Minibinder variants against Testis expressed 30

The site on Testis expressed 30 presents a mixed chemical surface: strands offer backbone hydrogen bonds and nonpolar side chains, while nearby helices intersperse hydrophobic groups with polar and charged ones. A 78-residue minibinder must complement this surface well enough to offset the cost of displacing water. All structures and binding effects here are computed, not measured, and may be mistaken.

Target sequence: MSHTEVKLKIPFGNKLLDAVCLVPNKSLTYGVILTHGASGDMNLPHLTSLASHLASHGFFCLRFTCKGLNIVHRIKAYKSVLNYLKTSGEYKLAGVFLGELVGESGTENASSS

Starting binder, the initial lead: MTLKEAIEELKKLTLELFKEKGAKYIRNLFFMDDGEIEGVYLEPPKPFEIEEAKKFLRALKEEVKDEEEEIPMTIRVG

Structure prediction before any mutation:
Amino acid sequence: MSHTEVKLKIPFGNKLLDAVCLVPNKSLTYGVILTHGASGDMNLPHLTSLASHLASHGFFCLRFTCKGLNIVHRIKAYKSVLNYLKTSGEYKLAGVFLGELVGESGTENASSS
Amino acid sequence: MTLKEAIEELKKLTLELFKEKGAKYIRNLFFMDDGEIEGVYLEPPKPFEIEEAKKFLRALKEEVKDEEEEIPMTIRVG
């Protein structure tokens, strides 16, 4: 077992963000925070597979569900997650990467934007 | 592990897993260090993506001075 999964409820205003934290079994350096895009939730197969793959290679990973596409709302959610990790003090990270899953139904051209 | 090494490792691991479509699933990656945000991209960003990153950074740091928006927002400074 290369990592431990921890289910979290992160305070976010008057509600809670659902999150899953994957903690590598070795010294931590960087974290990666992942969320979904326009549809779905934190349990999309691509998110779960990526988080597990990164965690098995030593990255602290957190994936969360962020309903709503308003950019200010999403930024508040990211800030709440970051503040939660900072104030917990349990994980000593050199820095954190924020990843966004970009799903497209029509993937005709490779590496398009 | 340095920041550059971490970025390269993330790119490799993402491509390993998604092989054919790795870059299409994770487009933007931002690095946060002590309240600062820097853009880090798994693939070369388009001008549009750079502008989105700047908006994200500005909103995260500047904390909308004008709260006349109808957006109910609570901003905490780190």

The first candidate carries L3Y/A6E in the binder's first helix. Both original residues rest against target Tyr30 and Phe97, and Leu3 also makes a backbone hydrogen bond to Tyr30. The pair is predicted to weaken binding and is dropped. No reliable bound arrangement emerges, so contacts cannot explain the loss, although burying a charge beside aromatic rings could be costly.

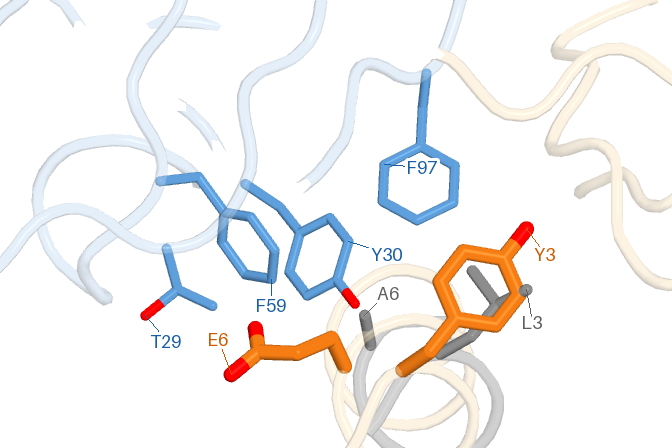
L3Y/A6E near target Tyr30 and Phe97, with old side chains gray, new ones orange and target residues blue. Throughout, dashed lines are the polar contacts of just the one model drawn; the discussion ignores those that don't recur across predictions.

I7L/K46R changes first-helix Ile7, which touches target Phe97, and loop residue Lys46, which has no stable partner. According to the model, the pair probably boosts affinity, and it becomes the current lead. Leu7 still meets Phe97 and Arg46 remains unengaged, but the binder shifts and its Met1 gains a backbone hydrogen bond to target Tyr30. Neither mutation can be credited alone.

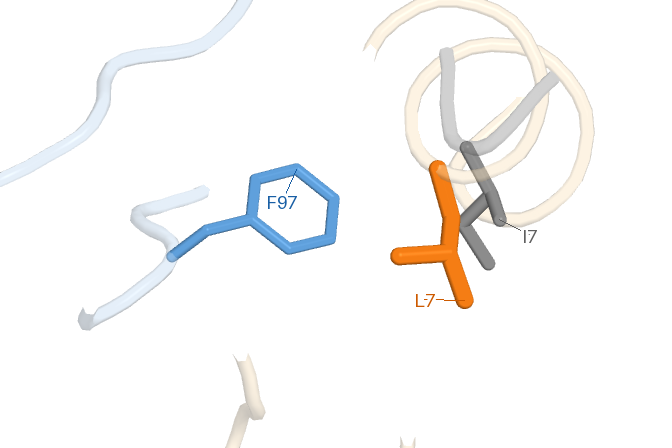
I7L beside target Phe97.

I26V/F31L shrinks loop residue Ile26, lying against target Leu101, and first-strand Phe31, which grazes target Val96 and Phe97. The predicted binding verdict is neutral, and the lead stands. Val26 only brushes target Val102 and Gly103, and Leu31 makes no lasting contact, suggesting that the original contacts contribute little.

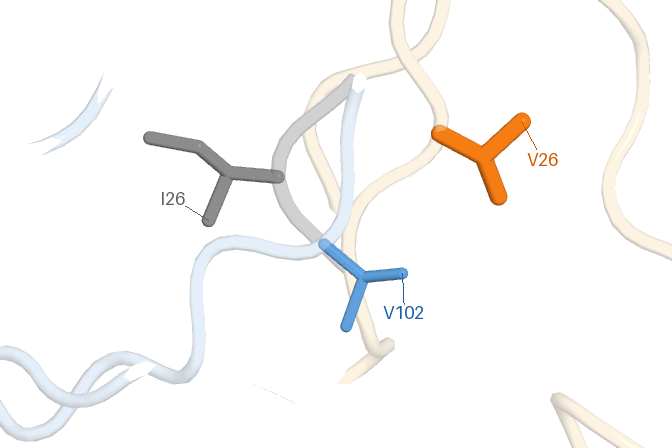
I26V near target Val102, with the old binder overlaid on the new pose.

L3W/F56M replaces binder Leu3, on target Tyr30 and Phe97, and second-helix Phe56, on target Ile71, Ile75 and Tyr78. The modeled complex suggests no change in binding versus the current lead, which is retained. Trp3 keeps Tyr30, binder Met32 picks up Phe97, and Met56 preserves its predecessor's contacts. Other hydrophobic side chains can apparently serve here.

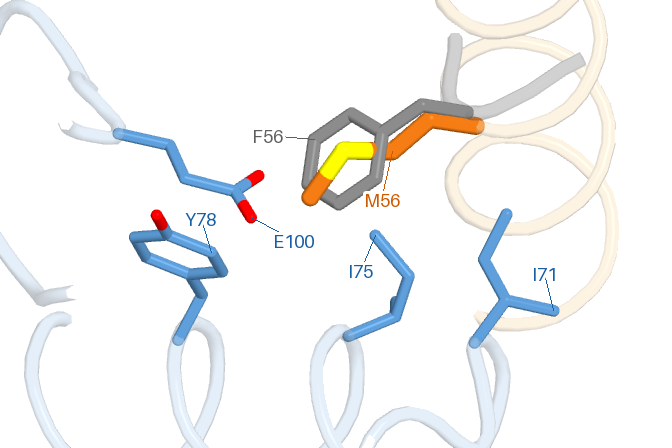
F56M among target Ile71, Ile75 and Tyr78.

E70V replaces a glutamate in the binder's third strand that has no persistent target contact. Predicted binding goes up sharply, making this the current lead. Val70 packs against target Leu98, and the binder repositions, bringing its Glu67 onto target Leu82 while giving up some contacts with target Leu50 and Leu101. Valine favors strands and likely suits this nonpolar neighborhood better than a carboxylate.

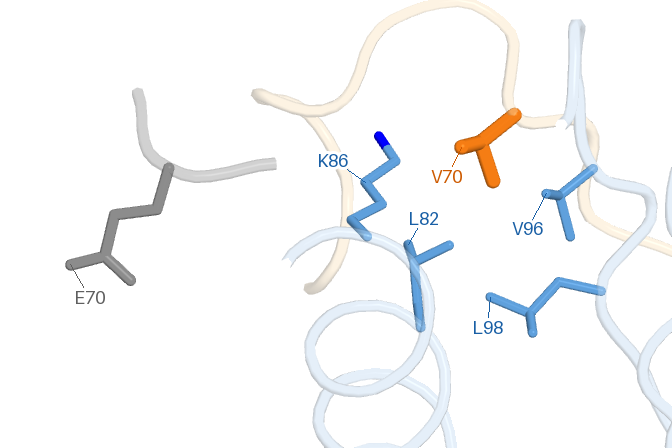
E70V near target Leu82 and Leu98, with the old binder overlaid on the new pose.

R46Y/V64E alters binder Arg46, now salt-bridged to target Glu104, and second-helix Val64, which skims target Lys79, Leu82 and Leu98. The model indicates a probable large impairment, and the pair is discarded. Neither new residue engages the target, and in the shifted complex binder Glu67 loses its salt bridge to Lys79. Lost charge pairing and an acid near leucines could both contribute.

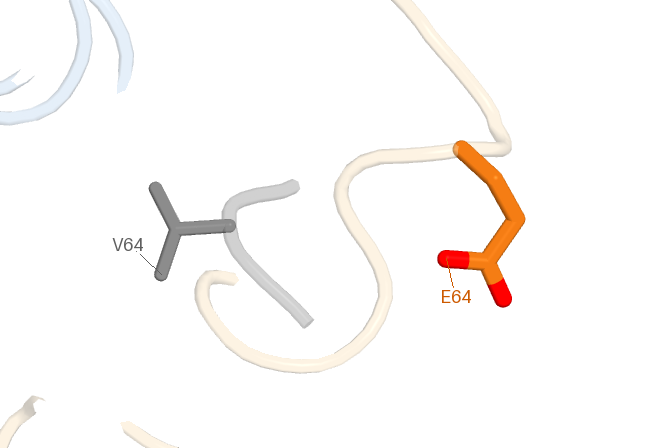
V64E, with the old binder overlaid on the new pose and no target residue close enough to draw.

E49P/L60A changes the second helix, where Glu49 sits near the like charge of target Glu104 and Leu60 contacts target Ile75, Tyr78 and Leu98. The pair is predicted to weaken binding greatly and is not kept. The binder shifts, with Ala60 scarcely reaching target Ile75 and Pro49 holding no contact. Lost packing, helix distortion by proline, or both may outweigh any relief of repulsion.

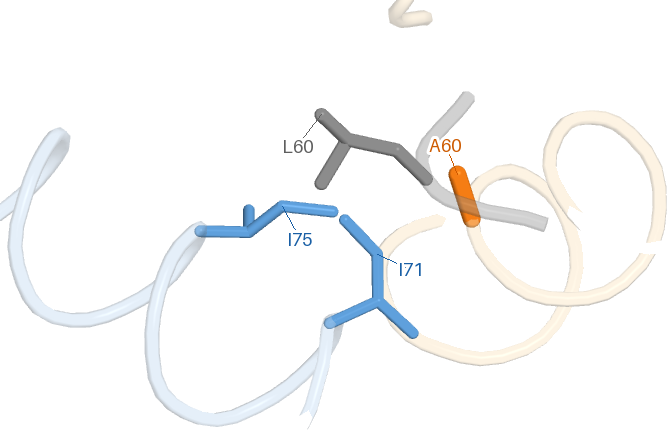
L60A near target Ile71 and Ile75, with the old binder overlaid on the new pose.

In L10F/E69N/M73F, first-helix Leu10 starts against target Val32, Leu54 and Phe97. Loop residue Glu69 pairs backbones with target Val96, while third-strand Met73 pairs with target Leu98 and touches Leu34 and Phe97. According to the model, the combination probably raises affinity, and it becomes the current lead. Those contacts persist, Asn69 adds a hydrogen bond to the target Ala94 backbone, and Phe73 extends its packing to target Val32, Leu98 and Gly99. Fuller coverage of the target strands may explain the joint gain.

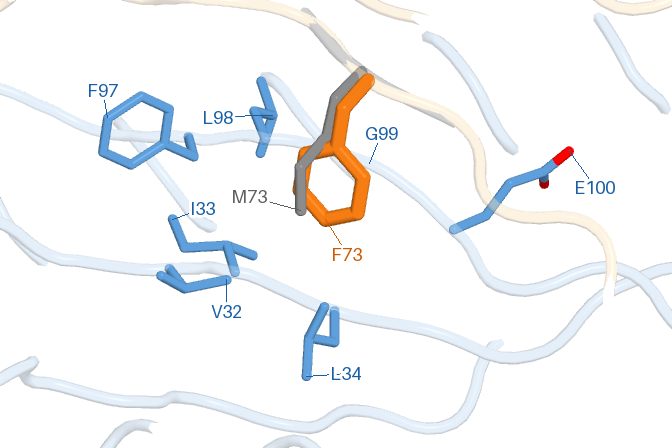
M73F among target Val32, Leu34, Phe97, Leu98 and Gly99.

A6L/K21G changes first-helix Ala6, against target Tyr30 and Phe97, and Lys21, which grazes target Ser49. The computed verdict is strongly unfavorable, so the lead stands. Leu6 keeps both aromatic partners and Gly21 has no stable contact, while binder Thr2 and Leu3 lose backbone hydrogen bonds to Tyr30. Leucine may crowd the binder's amino terminus, and glycine may destabilize the helix.

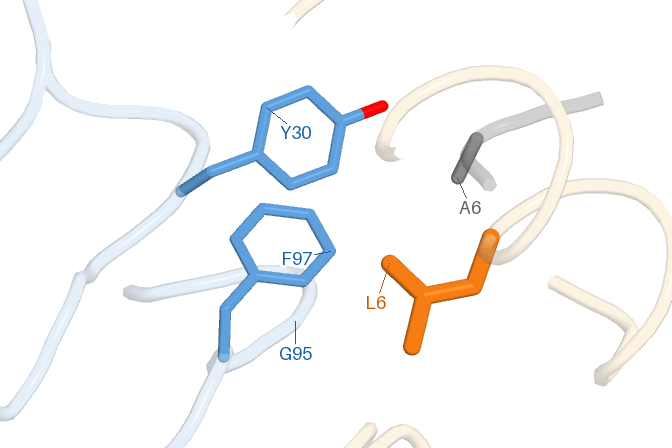
A6L near target Tyr30 and Phe97, with the old binder overlaid on the new pose.

T14R replaces a first-helix threonine in marginal contact with target Leu50. The modeled complex suggests looser binding than the current lead, and the mutation is dropped. Arg14 likewise only brushes Leu50, so contacts do not explain the decline, though a bulky cation may be poorly accommodated beside leucine.

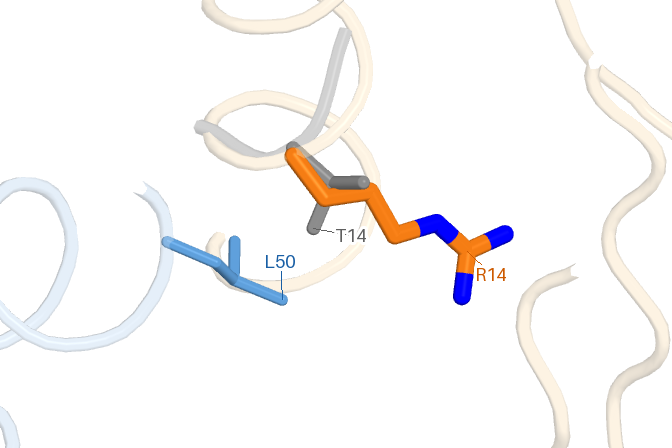
T14R beside target Leu50.

F10L/R58K reverts binder Phe10, on target Val32, Leu54 and Phe97, and changes second-helix Arg58, which lacks a lasting target contact. Predicted binding stays put, as does the lead. Leu10 keeps Leu54 and Phe97, and Lys58 remains unengaged. This hints that the earlier triple mutation owes more to Asn69 or Phe73 than to Phe10.

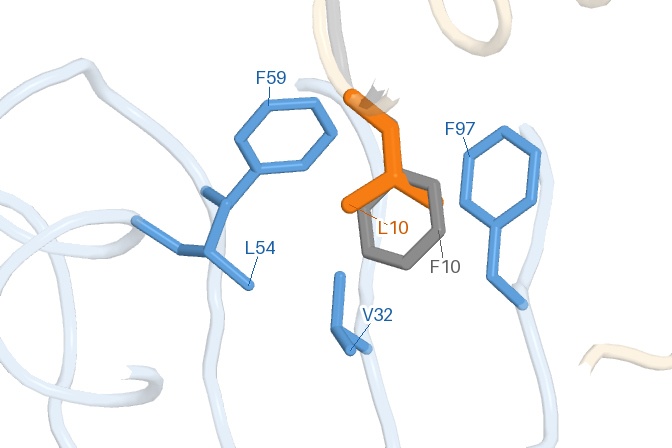
F10L among target Val32, Leu54 and Phe97.

L3G/F48H changes binder Leu3, on target Tyr30 and Phe97, and second-helix Phe48, on target Glu108. The prediction is a probable wash, and neither is adopted. Gly3 and His48 only graze target Tyr30 and Glu104, respectively, and the binder's amino-terminal hydrogen bonds to Tyr30 disappear. Those bonds may be dispensable, or offset by new packing of binder Val70 against target Leu82.

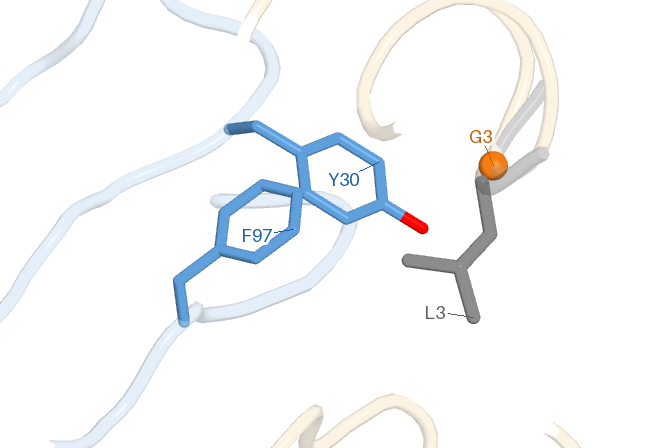
L3G near target Tyr30 and Phe97.

L7I/E67I reverts binder Leu7, on target Phe97, and replaces loop residue Glu67, which touches target Leu82 and forms salt bridges with Lys79 and Lys86. The pair is predicted to strengthen binding and becomes the current lead. Ile7 keeps Phe97, while Ile67 lies against Leu82 and both lysines. Packing along the lysines' hydrocarbon stems may be worth more than exposed salt bridges, although I7's return and new hydrogen bonds to target Ser49 and Glu100 could also contribute.

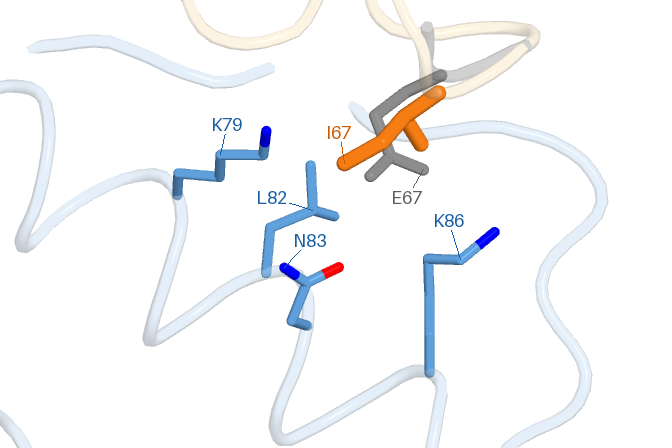
E67I among target Lys79, Leu82 and Lys86.

A6L/I67Y enlarges binder Ala6, on target Tyr30 and Phe97, and binder Ile67, on target Lys79, Leu82 and Lys86. According to the model, the pair probably lowers affinity, and it is set aside. Tyr67 adds a hydrogen bond to target Asn83, but Leu6 loses Phe97, and binder Met1 and Leu3 lose hydrogen bonds to Tyr30. Both candidates containing Leu6 fare worse, implicating its bulk without isolating it.

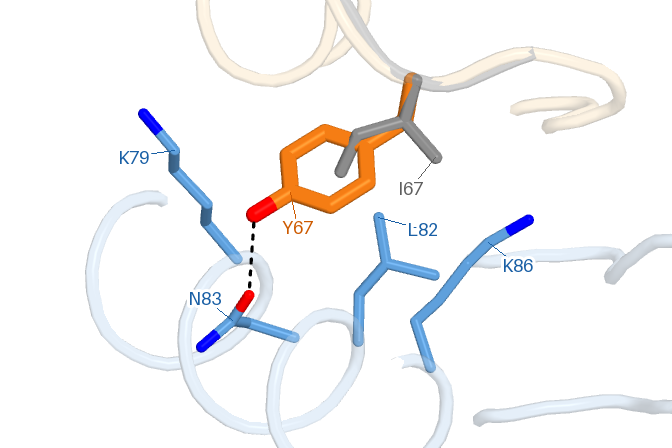
I67Y among target Lys79, Leu82, Asn83 and Lys86.

T2E/I67D/P72I changes amino-terminal Thr2, whose backbone bonds to target Tyr30, Ile67 on the lysine-flanked target patch, and third-strand Pro72, which skims target Leu98. The predicted verdict is unfavorable, and the lead is retained. Glu2 loses the hydrogen bond, Ile72 remains peripheral, and binder Arg46 loses its salt bridge. Asp67 restores salt bridges to target Lys79 and Lys86, again suggesting that charge pairing here is no substitute for nonpolar packing.

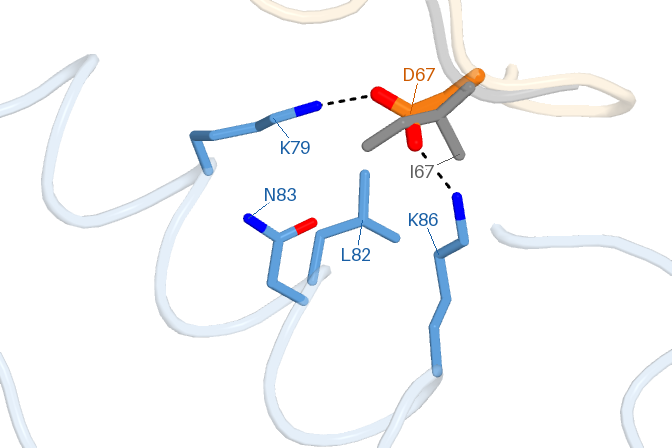
I67D among target Lys79, Leu82 and Lys86.

N69G removes the side chain of a loop residue that hydrogen-bonds to the backbones of target Ala94 and Val96. The modeled complex suggests unchanged binding, and the current lead keeps Asn69. Gly69 loses Ala94 but preserves backbone pairing with Val96. The side chain thus appears optional, leaving Phe73 the likeliest, though unisolated, source of the triple mutation's gain.

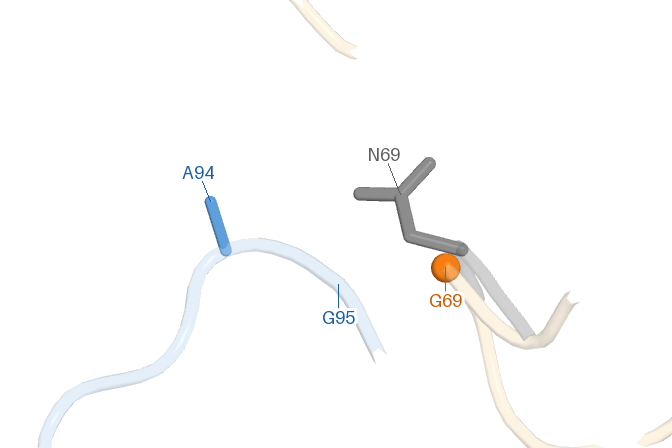
N69G near target Ala94 and Gly95.

The best design overall carries L10F/K46R/E67I/E69N/E70V/M73F. Its interface is modeled with confidence, and it is predicted to bind far better than the start.

Final sequence: MTLKEAIEEFKKLTLELFKEKGAKYIRNLFFMDDGEIEGVYLEPPRPFEIEEAKKFLRALKEEVKDIENVIPFTIRVG

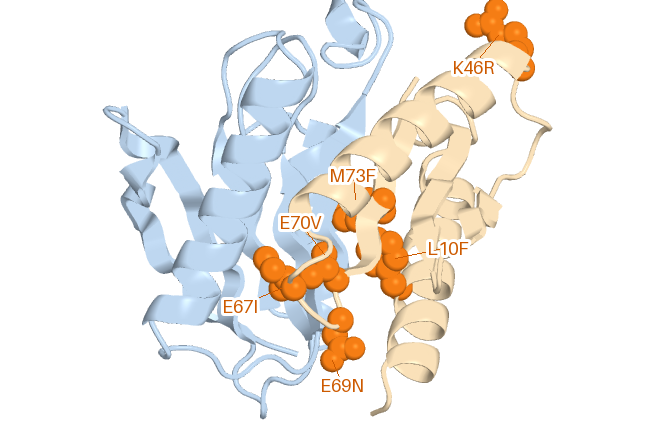
The final complex, with the target pale blue, the binder pale orange and side chains that differ from the start as orange spheres.

The predictions favor a binder whose third strand, through Ile71, Phe73, Ile75 and Val77, pairs with the backbone of target Val96, Leu98, Glu100 and Val102. The clearest preference is valine over glutamate at binder position 70, facing target Leu82 and Leu98. Combined mutations also support an aromatic at binder position 73, isoleucine at 67, leucine at 60 and arginine at 46, while 56 accepts phenylalanine or methionine. The binder's first helix covers target Phe97 and Leu54 with hydrophobic residues at 7, 10 and 13, with some latitude at 7 and 10. The predictions disfavor arginine at binder position 14 and, less certainly, bulk or charge at 6, acids at 64 and 67, and helix-breaking residues at 21 and 49.